# Side-chain replacements in a minibinder against a DUF1007 protein

The target is a DUF1007 domain-containing protein from Rhodobacterales.

Target sequence: MKRVLFALCLLLPTTATAHPHVFIAASAGFYVDASARLTGLRIVWLYDAFSTLVLYDQLDLDRDGDGVLDAGDLSRIAEGETDWPPEYPGDTYLWQGGTPVALGRPQHGRARMVGDRVEVSFDLPLASPLVVTGTETSLKLFDPAYYYAYTLQTVLLPSPIPPGCQTGLRPFRPDEADERLQKQLAALSIEEIPDDPNIGARFADALRLTCD

Starting binder sequence: MTKEEKIRALLHIFADGGPVDEELVEELAALKIDDLAKYLGGLYDEYSDIFDKNRDRIEAILTAN

Structure prediction before any mutation:
Amino acid sequence: MKRVLFALCLLLPTTATAHPHVFIAASAGFYVDASARLTGLRIVWLYDAFSTLVLYDQLDLDRDGDGVLDAGDLSRIAEGETDWPPEYPGDTYLWQGGTPVALGRPQHGRARMVGDRVEVSFDLPLASPLVVTGTETSLKLFDPAYYYAYTLQTVLLPSPIPPGCQTGLRPFRPDEADERLQKQLAALSIEEIPDDPNIGARFADALRLTCD
Amino acid sequence: MTKEEKIRALLHIFADGGPVDEELVEELAALKIDDLAKYLGGLYDEYSDIFDKNRDRIEAILTAN
């Protein structure tokens, strides 16, 4: 438990030299009630295969060594990956217009294997329901330090949304300066820290919600 | 790919395309997954530049049927 929280919450590798180090295929969706109030998010993280393998060691999983995780192991992954410090946003950021929207604690954590990759899912309630008519709401998944790279692949519909609401995925589209910067970040040694402490936000896909 | 074939392919990457020690392949193939994960994590700690440069190839190896 401490090892997982330390590895996830601090995310400062002792010996790793390139950014990013963990690749997440992500999915996300909105919970919108009948009154067009956004109440929460559904988040899904699908870890790359190597990062999944590292979890076997970090969480002391699969004690019989056969590579098959039982329900107890999956529960431990879900708990370990969502037991965040209070101030940690779970690499999940929400804005209405340009105004940040506060999120609560993760709930309903679950894990399963998808081939050789672990999938973790959870809900993030908003701190307060948010009226989403008139002003666009935007969701991004990113690690500010760019140790984790998230690619938003699938828009979820965790519950029906009102007919006047629509969602749209806006993939990050790098220009030449972005490509050079990503190459520079990939070449950093462990002692080198990006000048921009929020650099990961620059490369994030966006999921948008608009309601009439 | 078999477990042994995957291990050989990974070691080939870390050897920078050079010859692979077949005795090591056999030893790693006999490990339980936790011990294999520890070994591969150690290779990452020591050779992270090679690992990260070849990340797509490594992912393809680890996820191969």
């Amino acid at each position: 438990m401490k090892r997982v929280l330390f590895a996830l919450c601090l995310l400062l590798p002792t010996t790793a030299t390139a950014h990013p180090h963990v690749f997440i295929a992500a999915s996300a969706g909105f919970y919108v009630d009948a009154s067009a109030r956004l109440t929460g998010l559904r988040i899904v993280w699908l870890y790359d295969a190597f990062s999944t393998l590292v979890l076997y060691d970090q969480l002391d999983l699969d004690r019989d060594g056969d590579g098959v995780l039982d329900a107890g192991d999956l529960s431990r992954i879900a708990e370990g990956e969502t037991d965040w410090p209070p101030e940690y946003p779970g690499d999940t950021y929400l804005w209405q217009g340009g105004t940040p929207v506060a999120l609560g604690r993760p709930q309903h954590g679950r894990a399963r294997m998808v081939g050789d990759r672990v999938e973790v899912s959870f809900d993030l309630p908003l701190a307060s329901p948010l009226v989403v008519t008139g002003t666009e709401t935007s969701l991004k998944l990113f690690d500010p330090a760019y140790y984790y790279a998230y690619t938003l692949q699938t828009v979820l519909l965790p519950s029906p949304i009102p007919p006047g609401c629509q969602t749209g995925l806006r993939p990050f589209r790098p220009d030449e300066a972005d490509e050079r910067l990503q190459k520079q970040l990939a070449a950093l040694s462990i002692e080198e820290i990006p000048d921009d402490p929020n650099i990961g936000a620059r490369f994030a896909d966006a999921l948008r919600l608009t309601c009439d | 790919m078999t477990k042994e074939e995957k291990i050989r392919a990974l070691l080939h990457i870390f050897a920078d395309g050079g010859p692979v020690d077949e005795e090591l392949v056999e030893e790693l193939a006999a490990l339980k997954i936790d011990d294999l994960a520890k070994y591969l994590g150690g290779l990452y700690d020591e050779y992270s530049d090679i690992f990260d440069k070849n990340r797509d190839r490594i992912e393809a190896i680890l996820t191969a049927n």

All structures and outcomes here are computed predictions, and none has been confirmed by experiment.

1. Note on Asp34Trp: predicted binding falls sharply, and the starting binder remains the working design. In binder helix 3, Asp34 forms a salt bridge with target Arg63, despite lying near the like-charged Asp60. The bulky, neutral indole cannot pair charges, and the variant has no reliable pose.

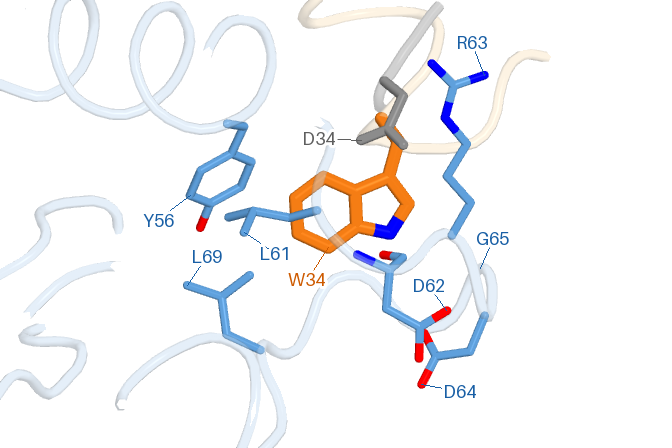
Asp34Trp near target Tyr56, Asp62 and Arg63, with the old side chain gray, the new one orange and target residues blue. These views use one predicted model apiece and draw its polar contacts as dashes; the discussion ignores those that don't recur across predictions.

2. Compared with the working design, the binder carrying Asp34Tyr shows a loss of predicted affinity and is set aside. Its placement is also uncertain. Both aromatic replacements remove the charge, suggesting that pairing with target Arg63 outweighs repulsion from Asp60, or that large rings fit poorly here.

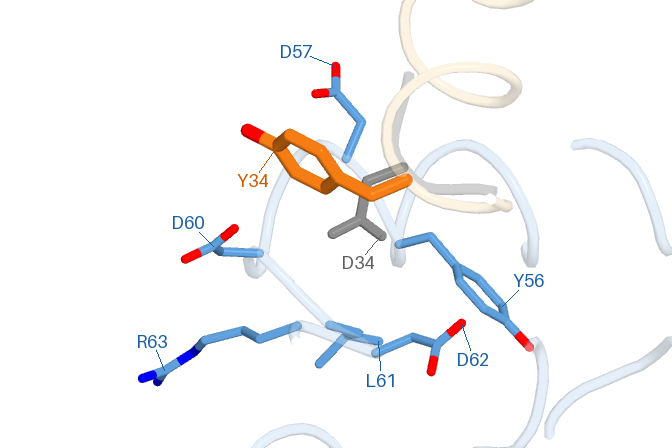
Asp34Tyr with target Asp57, Asp60 and Arg63.

3. As a result of Phe51Tyr, much predicted affinity is lost, so phenylalanine stays. From binder helix 4, it rests against target Phe50. The added hydroxyl may be costly to bury there, though no dependable pose is available to show this.

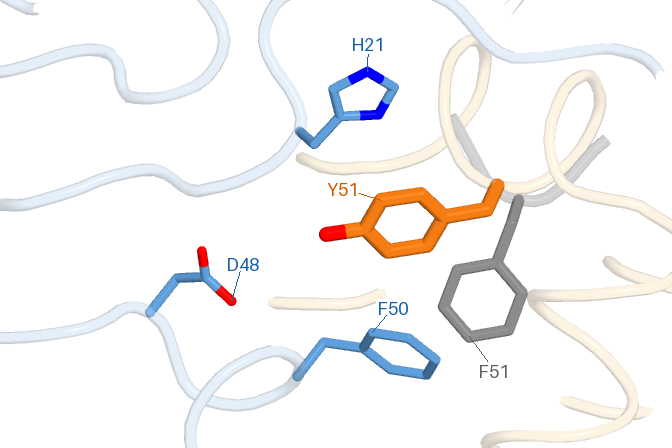
Phe51Tyr beside target His21, Asp48 and Phe50.

4. The Glu59Met variant is predicted to bind far less tightly than the working design and is dropped. Glu59, in helix 4, lies against target Asp48 and Ala49, hydrogen-bonds to the Ala49 backbone and pairs with Arg117. Methionine cannot reproduce these polar interactions, which probably explains why no clear binding mode emerges.

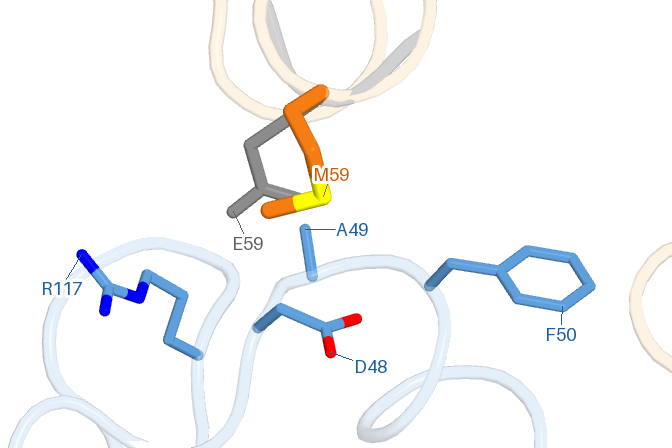
Glu59Met laid onto the earlier pose, with target Asp48, Ala49 and Arg117.

5. Note on Tyr44Arg: predicted binding rises sharply, and this becomes the working design. Tyr44, in helix 3, hydrogen-bonds to target His21 and touches Phe50; arginine keeps only the latter contact. The binder shifts, bringing its Leu40 onto target Phe50. Binder Lys32 leaves target Gly65, and binder Arg55 loses its bonds to target Asp48 and the His21 backbone. Better nonpolar packing may contribute, but the contacts alone do not explain so large a gain.

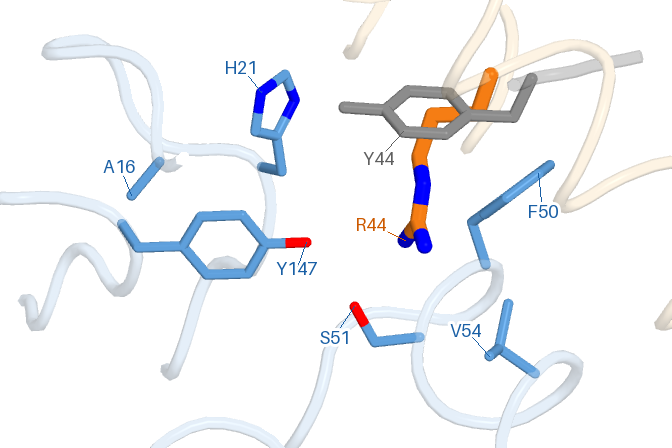
Tyr44Arg among target His21, Phe50 and Tyr147.

6. Compared with the working design, the binder carrying Phe51Trp shows essentially unchanged predicted affinity, and Phe51 is retained. The pose adjusts, and the indole meets target Phe50 as the phenyl ring did. Size alone therefore seems unlikely to explain the tyrosine result, although that variant lacked Arg44.

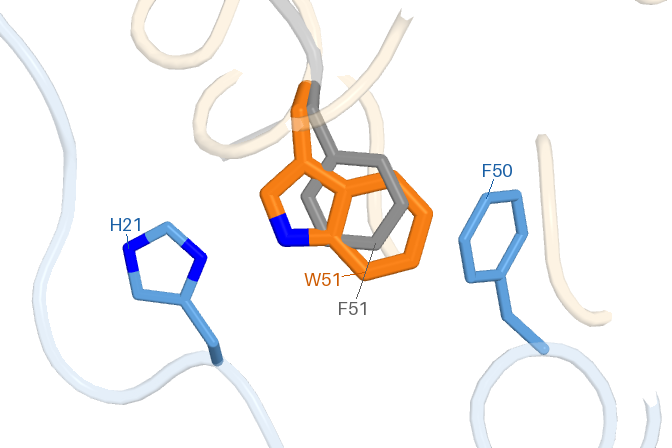
Phe51Trp near target His21 and Phe50, with the old binder laid onto the new pose.

7. As a result of Arg55His, predicted affinity is gained, and the replacement is carried forward. Arg55, in helix 4, has only its contact with target Phe23 left, whereas histidine touches both Phe23 and Asp48. As the pose shifts, binder Glu59 trades its salt bridge with target Arg117 for a hydrogen bond to the Phe50 backbone. The compact ring may let this helix sit more snugly.

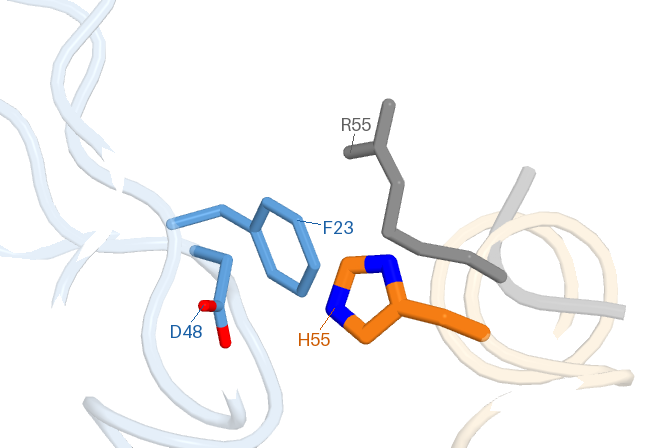
Arg55His beside target Phe23 and Asp48.

8. The Leu40Phe variant is expected to bind about as tightly as the working design, which keeps leucine. Either side chain reaches from helix 3 to target Phe50, so an aliphatic group apparently supplies enough nonpolar surface.

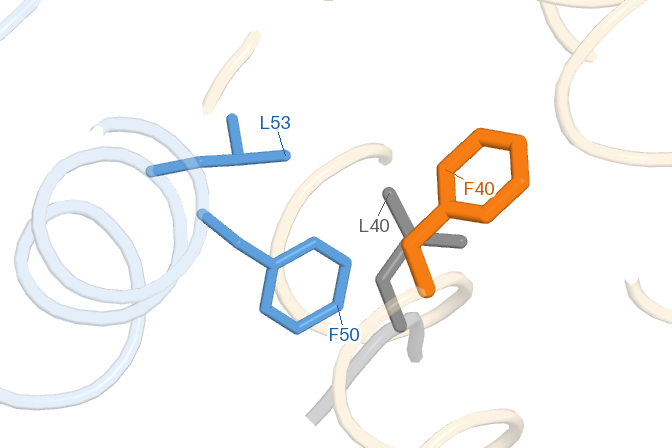
Leu40Phe with target Phe50 and Leu53.

9. Note on Lys38Arg: predicted binding holds roughly steady, and lysine stays. Lys38, in helix 3, lies against target Asp57. Arginine preserves the contact and adds a salt bridge, whose benefit may be offset by the cost of taking water away from the charges.

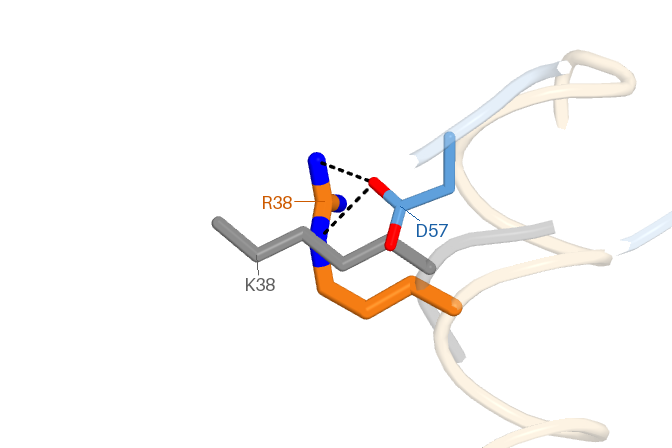
Lys38Arg next to target Asp57.

10. Compared with the working design, the binder carrying Glu59Arg shows a large loss of predicted affinity and is discarded. Glu59 hydrogen-bonds to the backbone of target Ala49 and Phe50. A positive charge might seem better suited to the neighboring target Asp48, yet the variant cannot be placed with confidence. Arginine's inability to accept those hydrogen bonds is a likely cause.

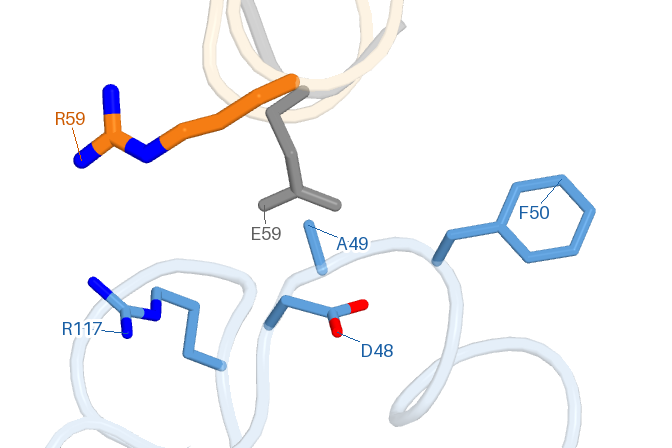
Glu59Arg laid onto the earlier pose, with target Asp48, Ala49 and Phe50.

11. With Glu46Met, predicted affinity is neither appreciably gained nor lost, and the working design stands. Glu46, in helix 3, only grazes target Thr14, and methionine finds no consistent partner. The position appears peripheral to recognition.

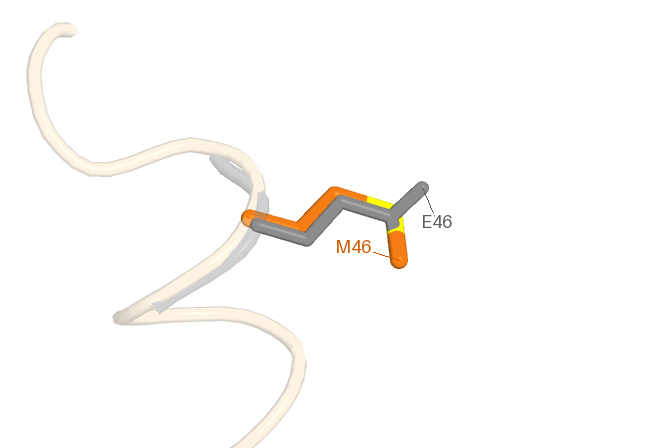
Glu46Met, with no target residue near enough to be drawn.

12. The Ile33Met variant is modelled as binding about as tightly as the working design and is not adopted. Ile33, in helix 3, touches target Leu53, Tyr56 and Asp62, while methionine retains only Tyr56. The lost contacts seem to contribute little.

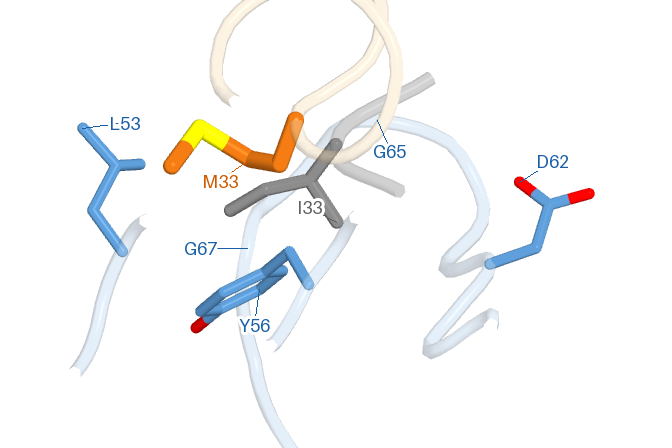
Ile33Met near target Leu53, Tyr56 and Asp62.

13. Note on Glu59Gly: predicted binding drops steeply, so glutamate remains. Glycine removes the side chain that bonds to the backbone of target Ala49 and Phe50, may loosen helix 4, and yields no trustworthy pose. Since helix-friendly methionine and arginine also fare badly, the missing carboxylate is the simplest shared explanation.

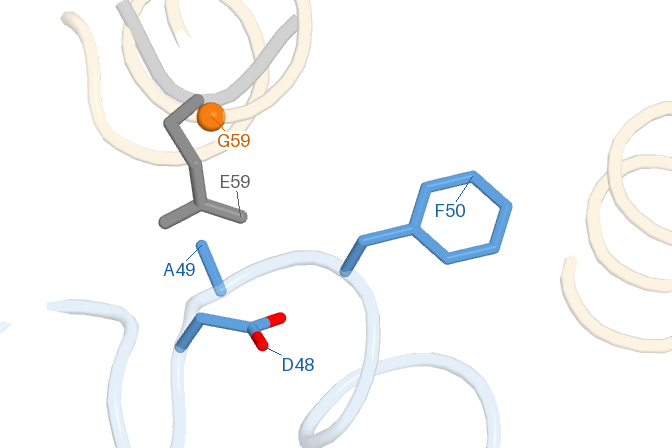
Glu59Gly laid onto the earlier pose, beside target Asp48, Ala49 and Phe50.

14. Compared with the working design, the binder carrying His55Tyr shows little change in predicted affinity, and histidine is kept. Both rings contact target Phe23 and Asp48. Tyrosine adds a hydrogen bond to Asp48 in a shifted pose, but the packing they share may matter more.

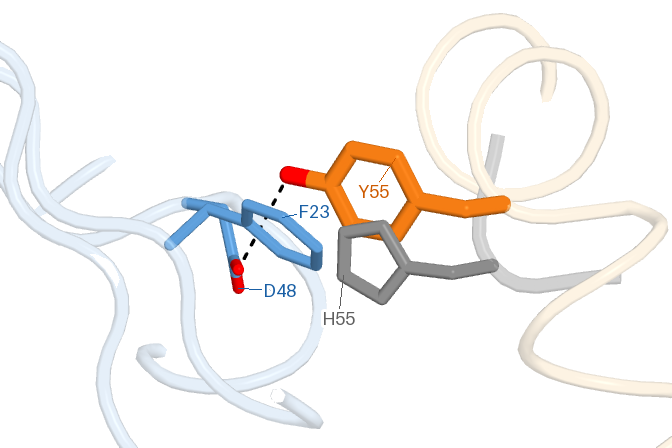
His55Tyr with target Phe23 and Asp48.

15. As a result of Asp52Leu, predicted affinity is gained, and the variant becomes the working design. Asp52, in helix 4, hydrogen-bonds to target Thr17 and His21 and touches His19. Leucine gives up those bonds and nestles against His19, Phe23 and Ala186, a patch that plausibly prefers a nonpolar partner. The pose also shifts, letting binder Arg44 lean on target His21 and hydrogen-bond to its backbone and to Tyr147, so some benefit may be indirect.

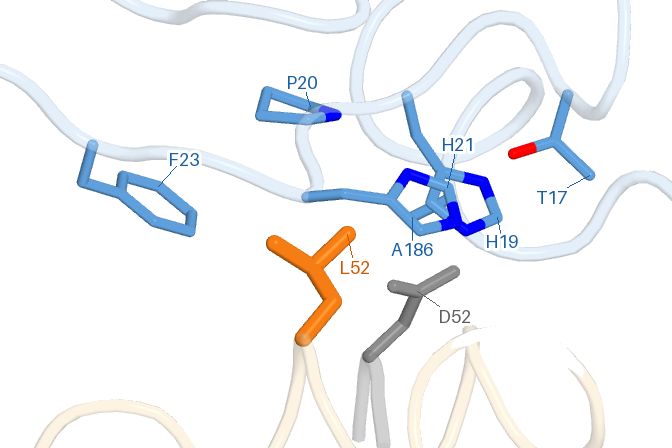
Asp52Leu among target Thr17, His19, His21, Phe23 and Ala186.

16. The Leu40Gln variant is predicted to bind far less tightly than the working design and is rejected. Leu40 sits against target Phe50, whereas glutamine merely brushes target Asp116 in a different pose. Given that phenylalanine is tolerated, this position appears to need a hydrophobic side chain.

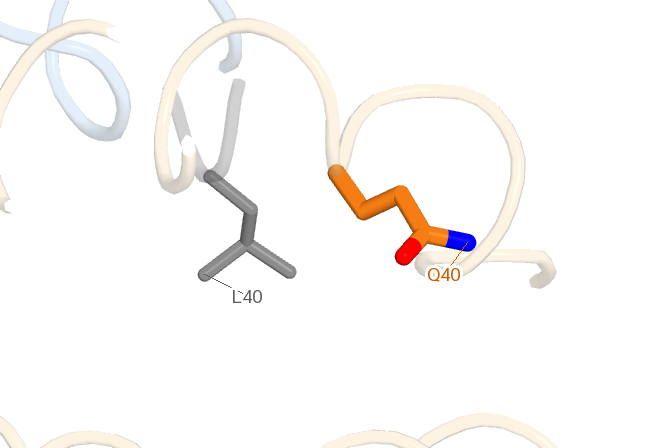
Leu40Gln with the old binder laid onto the new pose and no target residue close enough to be drawn.

The best design overall carries Tyr44Arg + Asp52Leu + Arg55His. It has a confidently modelled interface and ranks far above the starting binder in predicted binding.

Final binder sequence: MTKEEKIRALLHIFADGGPVDEELVEELAALKIDDLAKYLGGLRDEYSDIFLKNHDRIEAILTAN

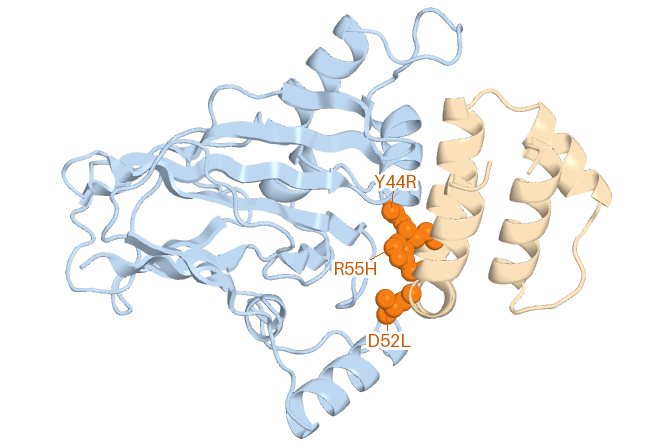
The whole final complex, with the target pale blue, the binder pale orange and the side chains from Tyr44Arg + Asp52Leu + Arg55His as orange spheres.

The predictions favor a binder whose helices 3 and 4 surround target Phe50, using binder Leu40, Arg44, Phe51, Ile58 and Leu62. Position 40 accepts leucine or phenylalanine, and position 51 phenylalanine or tryptophan. Arginine is preferred to tyrosine at 44, where it ultimately also reaches target His21 and Tyr147. Facing target Phe23, the favored binder residues are leucine at 52 and a ring, histidine or tyrosine, at 55. Glutamate at 59 appears to anchor the binder to the backbone of target Ala49 and Phe50.

The predictions disfavor glutamine at 40, tyrosine at 51, large aromatics at 34 and loss of the carboxylate at 59. They favor keeping binder Asp34 and Glu59 over every alternative tried, even though each lies near an acidic target residue. An extra salt bridge at 38 or hydrogen bond at 55 brings no clear computed advantage by itself.